Biochemist: An arginine sits on a helix beside an exposed strand of our target, the ribosome hibernation promoting factor from Pseudomonadota. How does the minibinder meet that site?

The target sequence is MRVTISGHHVEVTDGLRAHISKKLRRVQRHCDTIDHIEFVLVVERTEHKAEANLHLAGADFFASETLSDMYPAIDSVIDKLDRQVTDHKRKQRTH

The starting binder is MARRHPRRRIEKNYGPITNDGRTFTLKYRFKSGEALIYILTLYEGDTPIFAYVEAYPADYPYEPRSNAQLRRTARRAYERFLRRLA

Predicted starting complex, target first:
Amino acid sequence: MRVTISGHHVEVTDGLRAHISKKLRRVQRHCDTIDHIEFVLVVERTEHKAEANLHLAGADFFASETLSDMYPAIDSVIDKLDRQVTDHKRKQRTH
Amino acid sequence: MARRHPRRRIEKNYGPITNDGRTFTLKYRFKSGEALIYILTLYEGDTPIFAYVEAYPADYPYEPRSNAQLRRTARRAYERFLRRLA
């Protein structure tokens, strides 16, 4: 699984990247067919916005969250993506 | 033990680089270990204005980028920042 992270007015530190990798391991355990995930992180004044697009074969999912801290915003986005991926996987068993 | 070999770490700083009338510094970091990671940070003065990270599995056959590729990637990422991703 390929991961890209774009940071606007925010440095993507080793700690932040490692946090994302750790949280994504849970999503990947639910779905091993993820092609890649693209994060966009933006800081404006006190607002910390995280967005992510998750790409599967045949499906794309998006999540966004704006909070006062980047780590919780990222956690929320990844949890939202995990729910979408899990729900998608269940629906693929419509046989 | 499978993890006794040293991991690679590369750090390069470029700049100042002038583009479109503005002056930038580019920091490139590459590290291998649990993942194959390159990190580009674009600075204007001391301010990080854009960062771009790409991470692959540790066993991915990925080669470090040349200086020319890094400059091109930074310019494209900066242009993307100015146009749409803001």
């Amino acid at each position: 699984m390929r991961v890209t992270i774009s940071g606007h007015h925010v440095e993507v530190t080793d700690g932040l990247r490692a946090h994302i990798s750790k949280k994504l391991r849970r999503v990947q355990r639910h779905c091993d067919t993820i092609d890649h995930i693209e994060f966009v992180l933006v800081v404006e004044r006190t607002e910390h916005k995280a967005e992510a697009n998750l790409h599967l074969a045949g499906a794309d999912f998006f999540a966004s969250e704006t909070l006062s801290d980047m780590y919780p915003a990222i956690d929320s986005v990844i949890d939202k993506l995990d729910r979408q991926v899990t729900d998608h996987k269940r629906k693929q068993r419509t046989h | 033990m499978a993890r006794r070999h040293p991991r690679r770490r590369i750090e390069k700083n470029y700049g100042p680089i002038t583009n479109d009338g503005r002056t930038f510094t580019l920091k490139y970091r590459f590290k291998s270990g649990e993942a194959l990671i390159y990190i580009l940070t674009l600075y204007e003065g001391d301010t990080p204005i854009f960062a771009y990270v790409e991470a692959y599995p540790a066993d991915y056959p990925y080669e470090p980028r040349s200086n020319a590729q890094l400059r091109r990637t930074a310019r494209r990422a900066y242009e993307r920042f100015l146009r749409r991703l803001a």

Structural biologist: That arginine is R17. The binder's fifth strand pairs with the neighbouring target strand, making backbone hydrogen bonds to V3, I5, G7 and, just past its end, H9. The binder's third and fourth strands reach D14 and R17 on the target helix. All structures and binding effects here are computed, so they are plausible estimates rather than measurements.

Biochemist: With the starting binder as the current lead, what does I49M do?

Structural biologist: Predicted binding is about the same. This fifth-strand position keeps its backbone hydrogen bond to target H9, and methionine also rests against that histidine. The added contact brings no evident benefit, so isoleucine stays.

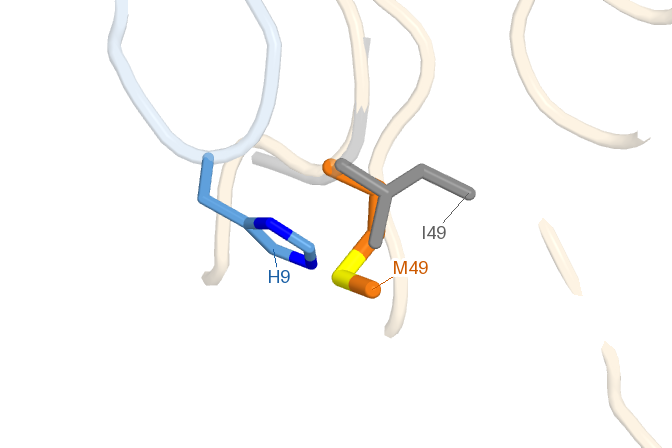
I49M beside target H9, with the old side chain gray, the new one orange and the target blue. In every panel, a dashed line is a polar contact in that particular model; a bond that most other predictions lack is treated as absent in the text.

Biochemist: What about L85H, in the binder's helix?

Structural biologist: It is expected to make little difference here. Leucine has no consistent contact with the target, and histidine only grazes target V42. The current lead is unchanged.

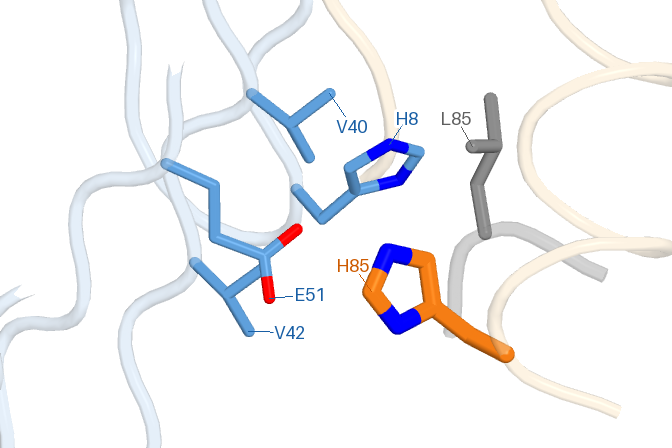
L85H with target H8, V40, V42 and E51.

Biochemist: And K31S, on the third strand?

Structural biologist: Predicted binding hardly moves. Lysine forms a salt bridge with target D14 but also lies near the positive R17. Serine gives up both the attraction and the repulsion, which may roughly cancel.

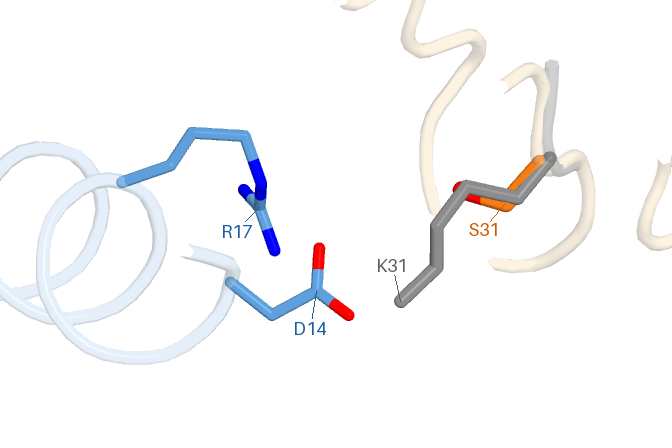
K31S with target D14 and R17.

Biochemist: How does E54K fare?

Structural biologist: This variant is expected to be a far weaker binder. The fifth-strand glutamate lies against target T4, whereas with lysine the binder cannot be placed reliably. A positive charge might be unwelcome near target R2, but without a trustworthy structure that is conjecture.

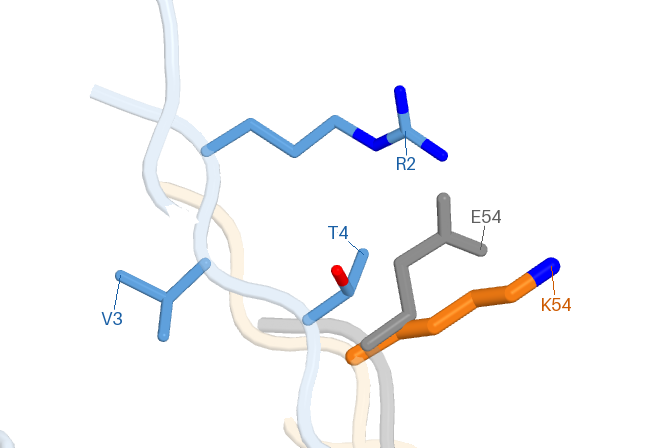
E54K laid onto the earlier design's pose, with target R2, V3 and T4.

Biochemist: What happens with Y52H, on the same strand?

Structural biologist: Predicted binding is essentially level. Tyrosine leans on target T4, while histidine instead hydrogen bonds to target S6, and binder V53 loses its side-chain contact with target I5. It looks like an even trade, and tyrosine stays.

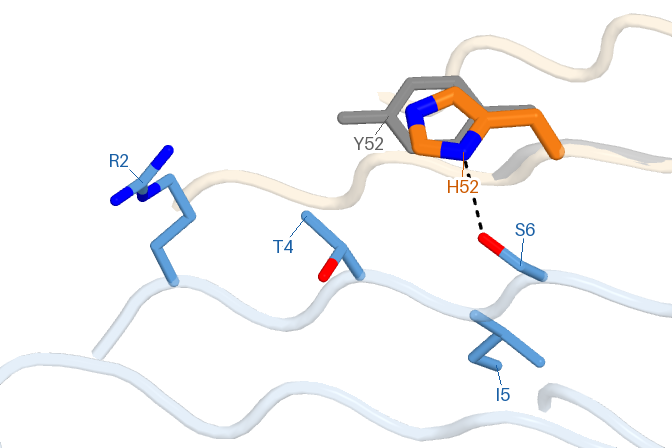
Y52H with target R2, T4, I5 and S6.

Biochemist: And next door, V53W?

Structural biologist: That is expected to hurt badly. Valine makes a backbone hydrogen bond to target I5 and nestles among I5, V12 and R17, between the target's strand and helix. With tryptophan, no dependable arrangement of the complex emerges. Its double ring is probably too large for that space.

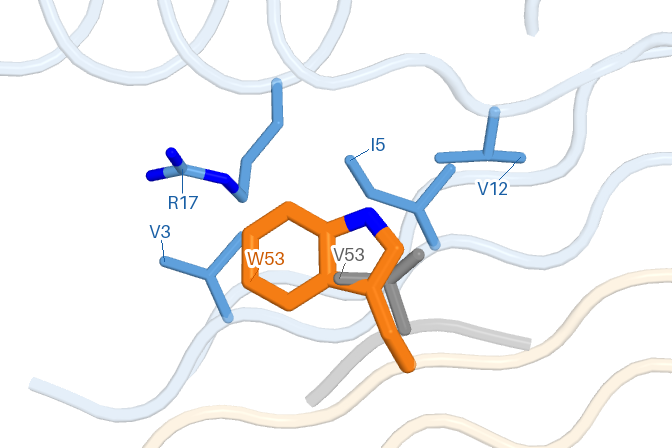
V53W with target V3, I5, V12 and R17.

Biochemist: What does Y56S do?

Structural biologist: It leaves predicted binding much as it was. Tyrosine, at the end of the fifth strand, lies along target R2, which serine scarcely reaches. That ring contact seems to contribute little.

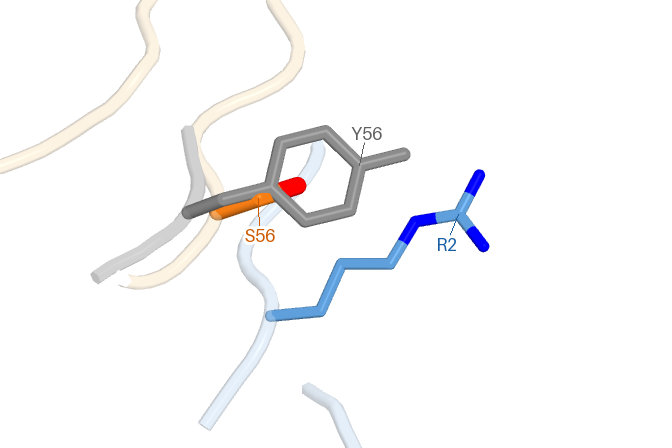
Y56S beside target R2.

Biochemist: How about A55I?

Structural biologist: This variant is expected to be a stronger binder, and it becomes the current lead. The backbone hydrogen bond to target V3 remains, and isoleucine adds side-chain contact with V3 and R17, although binder V53 no longer touches R17. Branched isoleucine suits a strand, and arginine's stem offers nonpolar surface, so the replacement plausibly fills space that alanine leaves empty.

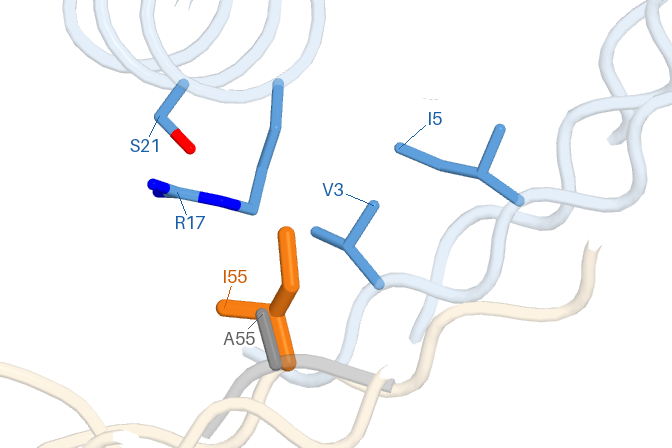
A55I with target V3, I5, R17 and S21.

Biochemist: On that background, what does V53M give?

Structural biologist: Predicted binding is weaker, so valine stays. In the current lead its side chain touches target V12. Methionine keeps that contact and the backbone bond, and also presses against target I5 and R17. The contacts alone don't explain the loss, but together with the tryptophan result it suggests that a compact, branched residue fits best.

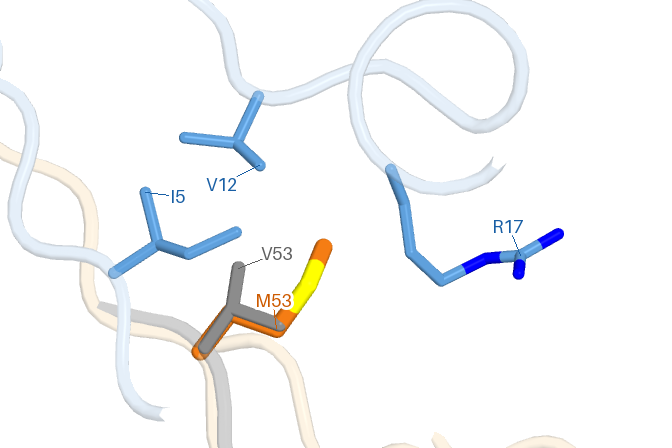
V53M with target I5, V12 and R17.

Biochemist: And P48R, early in the fifth strand?

Structural biologist: It is expected to hurt. Proline rests against target E11, and arginine adds a salt bridge to that glutamate. Elsewhere, binder E54 gains contact with target T4, but binder R29 loses its salt bridge to target D14. One ion pair is thus exchanged for another, and losing proline's rigidity may tip the balance.

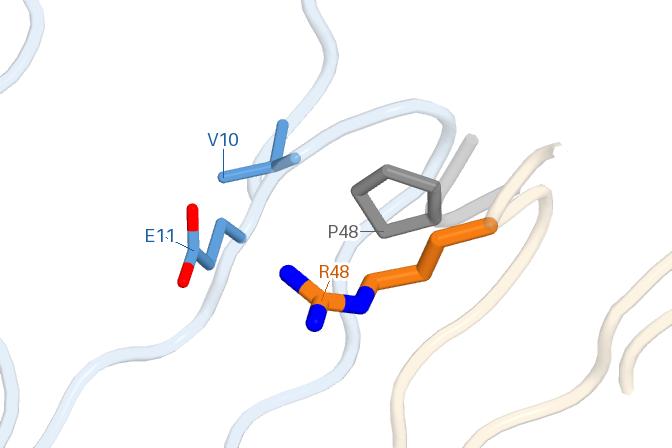
P48R with target V10 and E11.

Biochemist: What does K31S do now that the binder carries I55?

Structural biologist: Again, predicted binding is about the same. The salt bridge to target D14 disappears along with the like-charge encounter with R17, just as before. Lysine is retained.

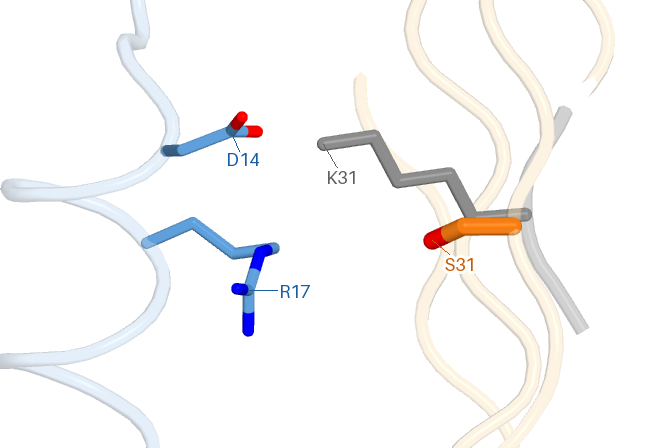
K31S in the A55I background, with target D14 and R17.

Biochemist: What about N19I, on the second strand?

Structural biologist: Predicted binding is far stronger, making N19I/A55I the current lead. Neither asparagine nor isoleucine has a lasting contact with the target, yet F81 in the binder's helix now settles against target V40 and V42. The effect appears indirect. Perhaps a nonpolar residue here steadies the binder's fold and positions its helix, though the contacts don't establish that.

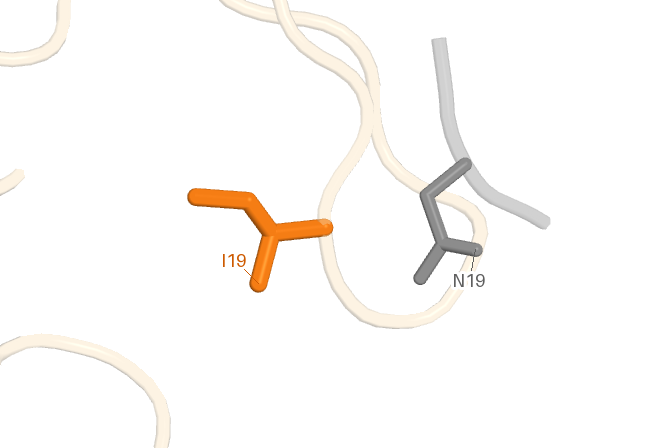
N19I with the old binder laid onto the new pose and no target residue near enough to draw.

Biochemist: How does Y52E compare with that?

Structural biologist: It is expected to be a much weaker binder. Both residues only brush target T4, I5 and S6, so the local contacts explain little. Binder F50 loses target S6 and binder F81 loses target V42, while binder P48 and L85 pick up target E11 and H8, respectively. Swapping a ring for a charge may shift how the binder sits.

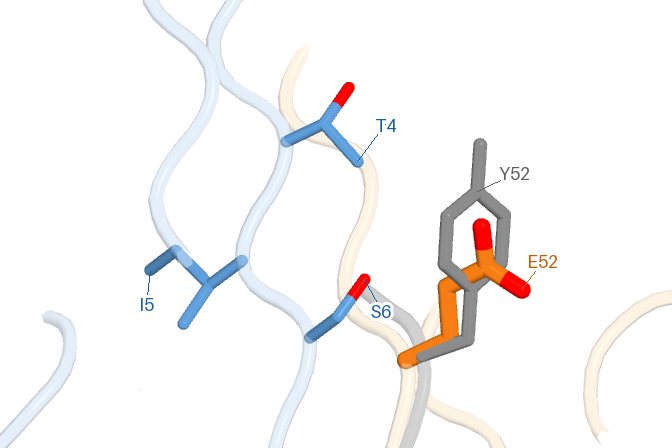
Y52E with target T4, I5 and S6.

Biochemist: And the charge reversal K31E?

Structural biologist: No real change in binding is predicted. Glutamate mirrors lysine, forming a salt bridge with target R17 while lying near the negative D14. With opposite target charges side by side, either binder charge meets one partner and one opponent, which probably explains why neither outdoes the other.

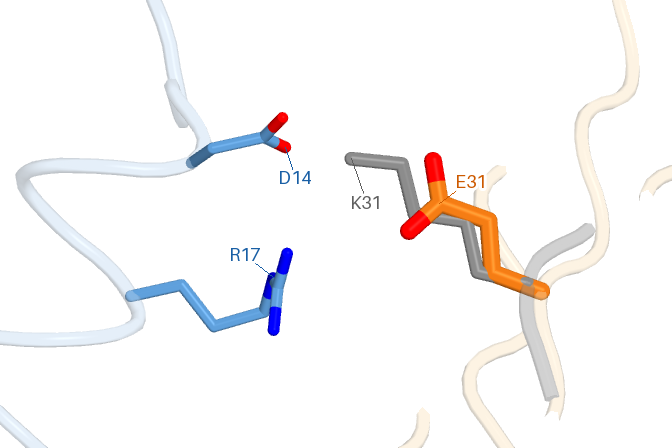
K31E with target D14 and R17.

Biochemist: What does L85H do in the N19I/A55I background?

Structural biologist: Here it is expected to help, and it joins the current lead. Leucine makes no persistent target contact, whereas histidine sits against target V40 and hydrogen bonds to target E51, although binder R84 loses its salt bridge to E51. The same replacement is neutral in the starting binder, so its value presumably depends on the helix being seated where histidine can use both its ring surface and its polar nitrogen.

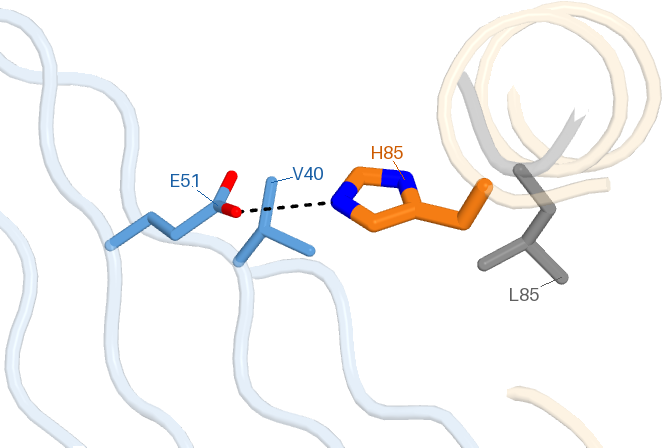
L85H with target V40 and E51.

Biochemist: What about F50Q, back on the fifth strand?

Structural biologist: Predicted binding is far weaker. Phenylalanine spreads across target S6, G7 and H8, while glutamine touches only H8, adding a hydrogen bond there. The binder's helix suffers too, as R80 loses its salt bridge to target E38 and F81 leaves target V40 and V42. New contacts from binder Y43 and P48 around target E11 don't compensate. The ring may help hold the strand and helix contacts together.

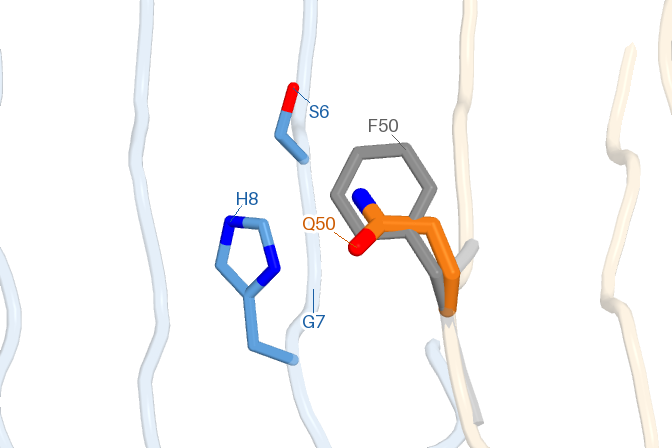
F50Q with target S6, G7 and H8.

Biochemist: How does Y52K fare?

Structural biologist: That replacement is expected to hurt. Lysine touches target T4 as tyrosine does, and binder P48 gains target E11. However, binder F50 loses target H8, and the helix loses its polar links from R80 to target E38 and from H85 to target E51. Since both charges do poorly here, the missing ring is a likely cause.

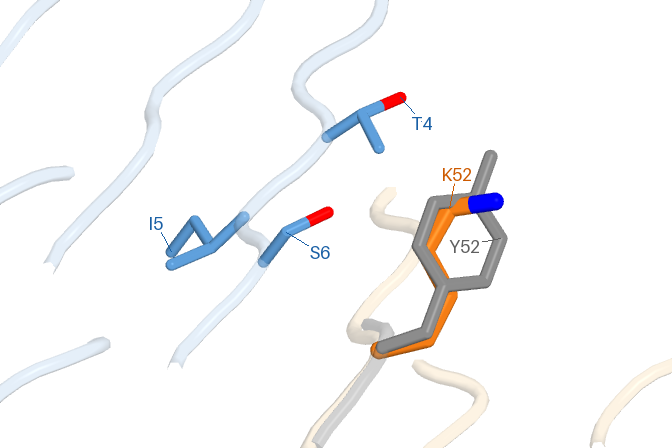
Y52K with target T4, I5 and S6.

Biochemist: And Y52F?

Structural biologist: It is expected to bind about as well as the current lead, so tyrosine stays. Phenylalanine keeps the contact with target T4, though binder F50 and A51 lose side-chain contact with target H8 and V12, respectively. The hydroxyl seems dispensable, which fits with histidine's ring also being tolerated.

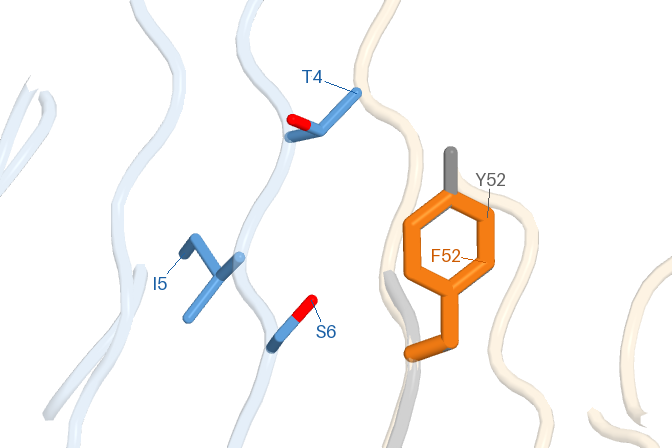
Y52F with target T4, I5 and S6.

Biochemist: Which variant is best overall?

Structural biologist: N19I/A55I/L85H, which is expected to be a far stronger binder than the start and has a confidently predicted interface.

Its sequence is MARRHPRRRIEKNYGPITIDGRTFTLKYRFKSGEALIYILTLYEGDTPIFAYVEIYPADYPYEPRSNAQLRRTARRAYERFLRRHA

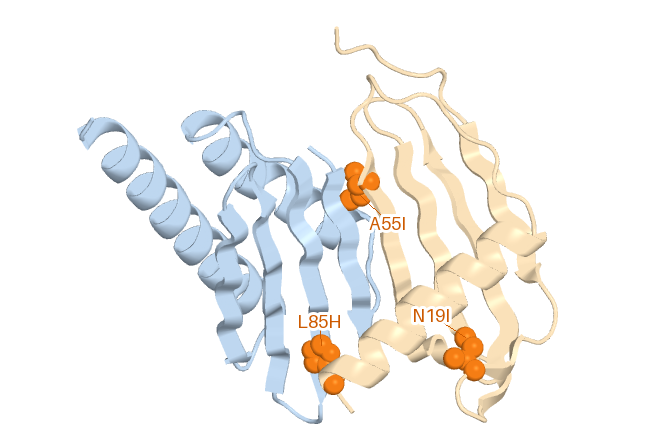
The whole final complex, with the target pale blue, the binder pale orange and the side chains of N19I/A55I/L85H as orange spheres.

Biochemist: So what does this target want from a binder?

Structural biologist: The predictions favor a strand that pairs with the target's own, with binder positions 49, 51, 53 and 55 making backbone hydrogen bonds to target H9, G7, I5 and V3. On the face toward the target helix, they favor nonpolar side chains of the proper size: compact valine at 53 by target V12, and isoleucine at 55 against target V3 and R17. On the other face they favor rings, with phenylalanine at 50 across target S6 to H8 and an aromatic residue at 52 by target T4.

They also favor a second patch from the binder's helix, with F81 on target V40 and V42, R80 paired with target E38, and H85 bonded to target E51. Isoleucine at binder position 19 appears to support that patch from outside the interface. Binder positions 31, 49 and 56 tolerate the replacements tried.

The things to avoid in the binder are longer or bulkier side chains at 53, either charge at 52, glutamine at 50, lysine at 54 and arginine at 48. An added salt bridge or hydrogen bond is not by itself expected to strengthen binding, especially when contacts elsewhere are lost with it.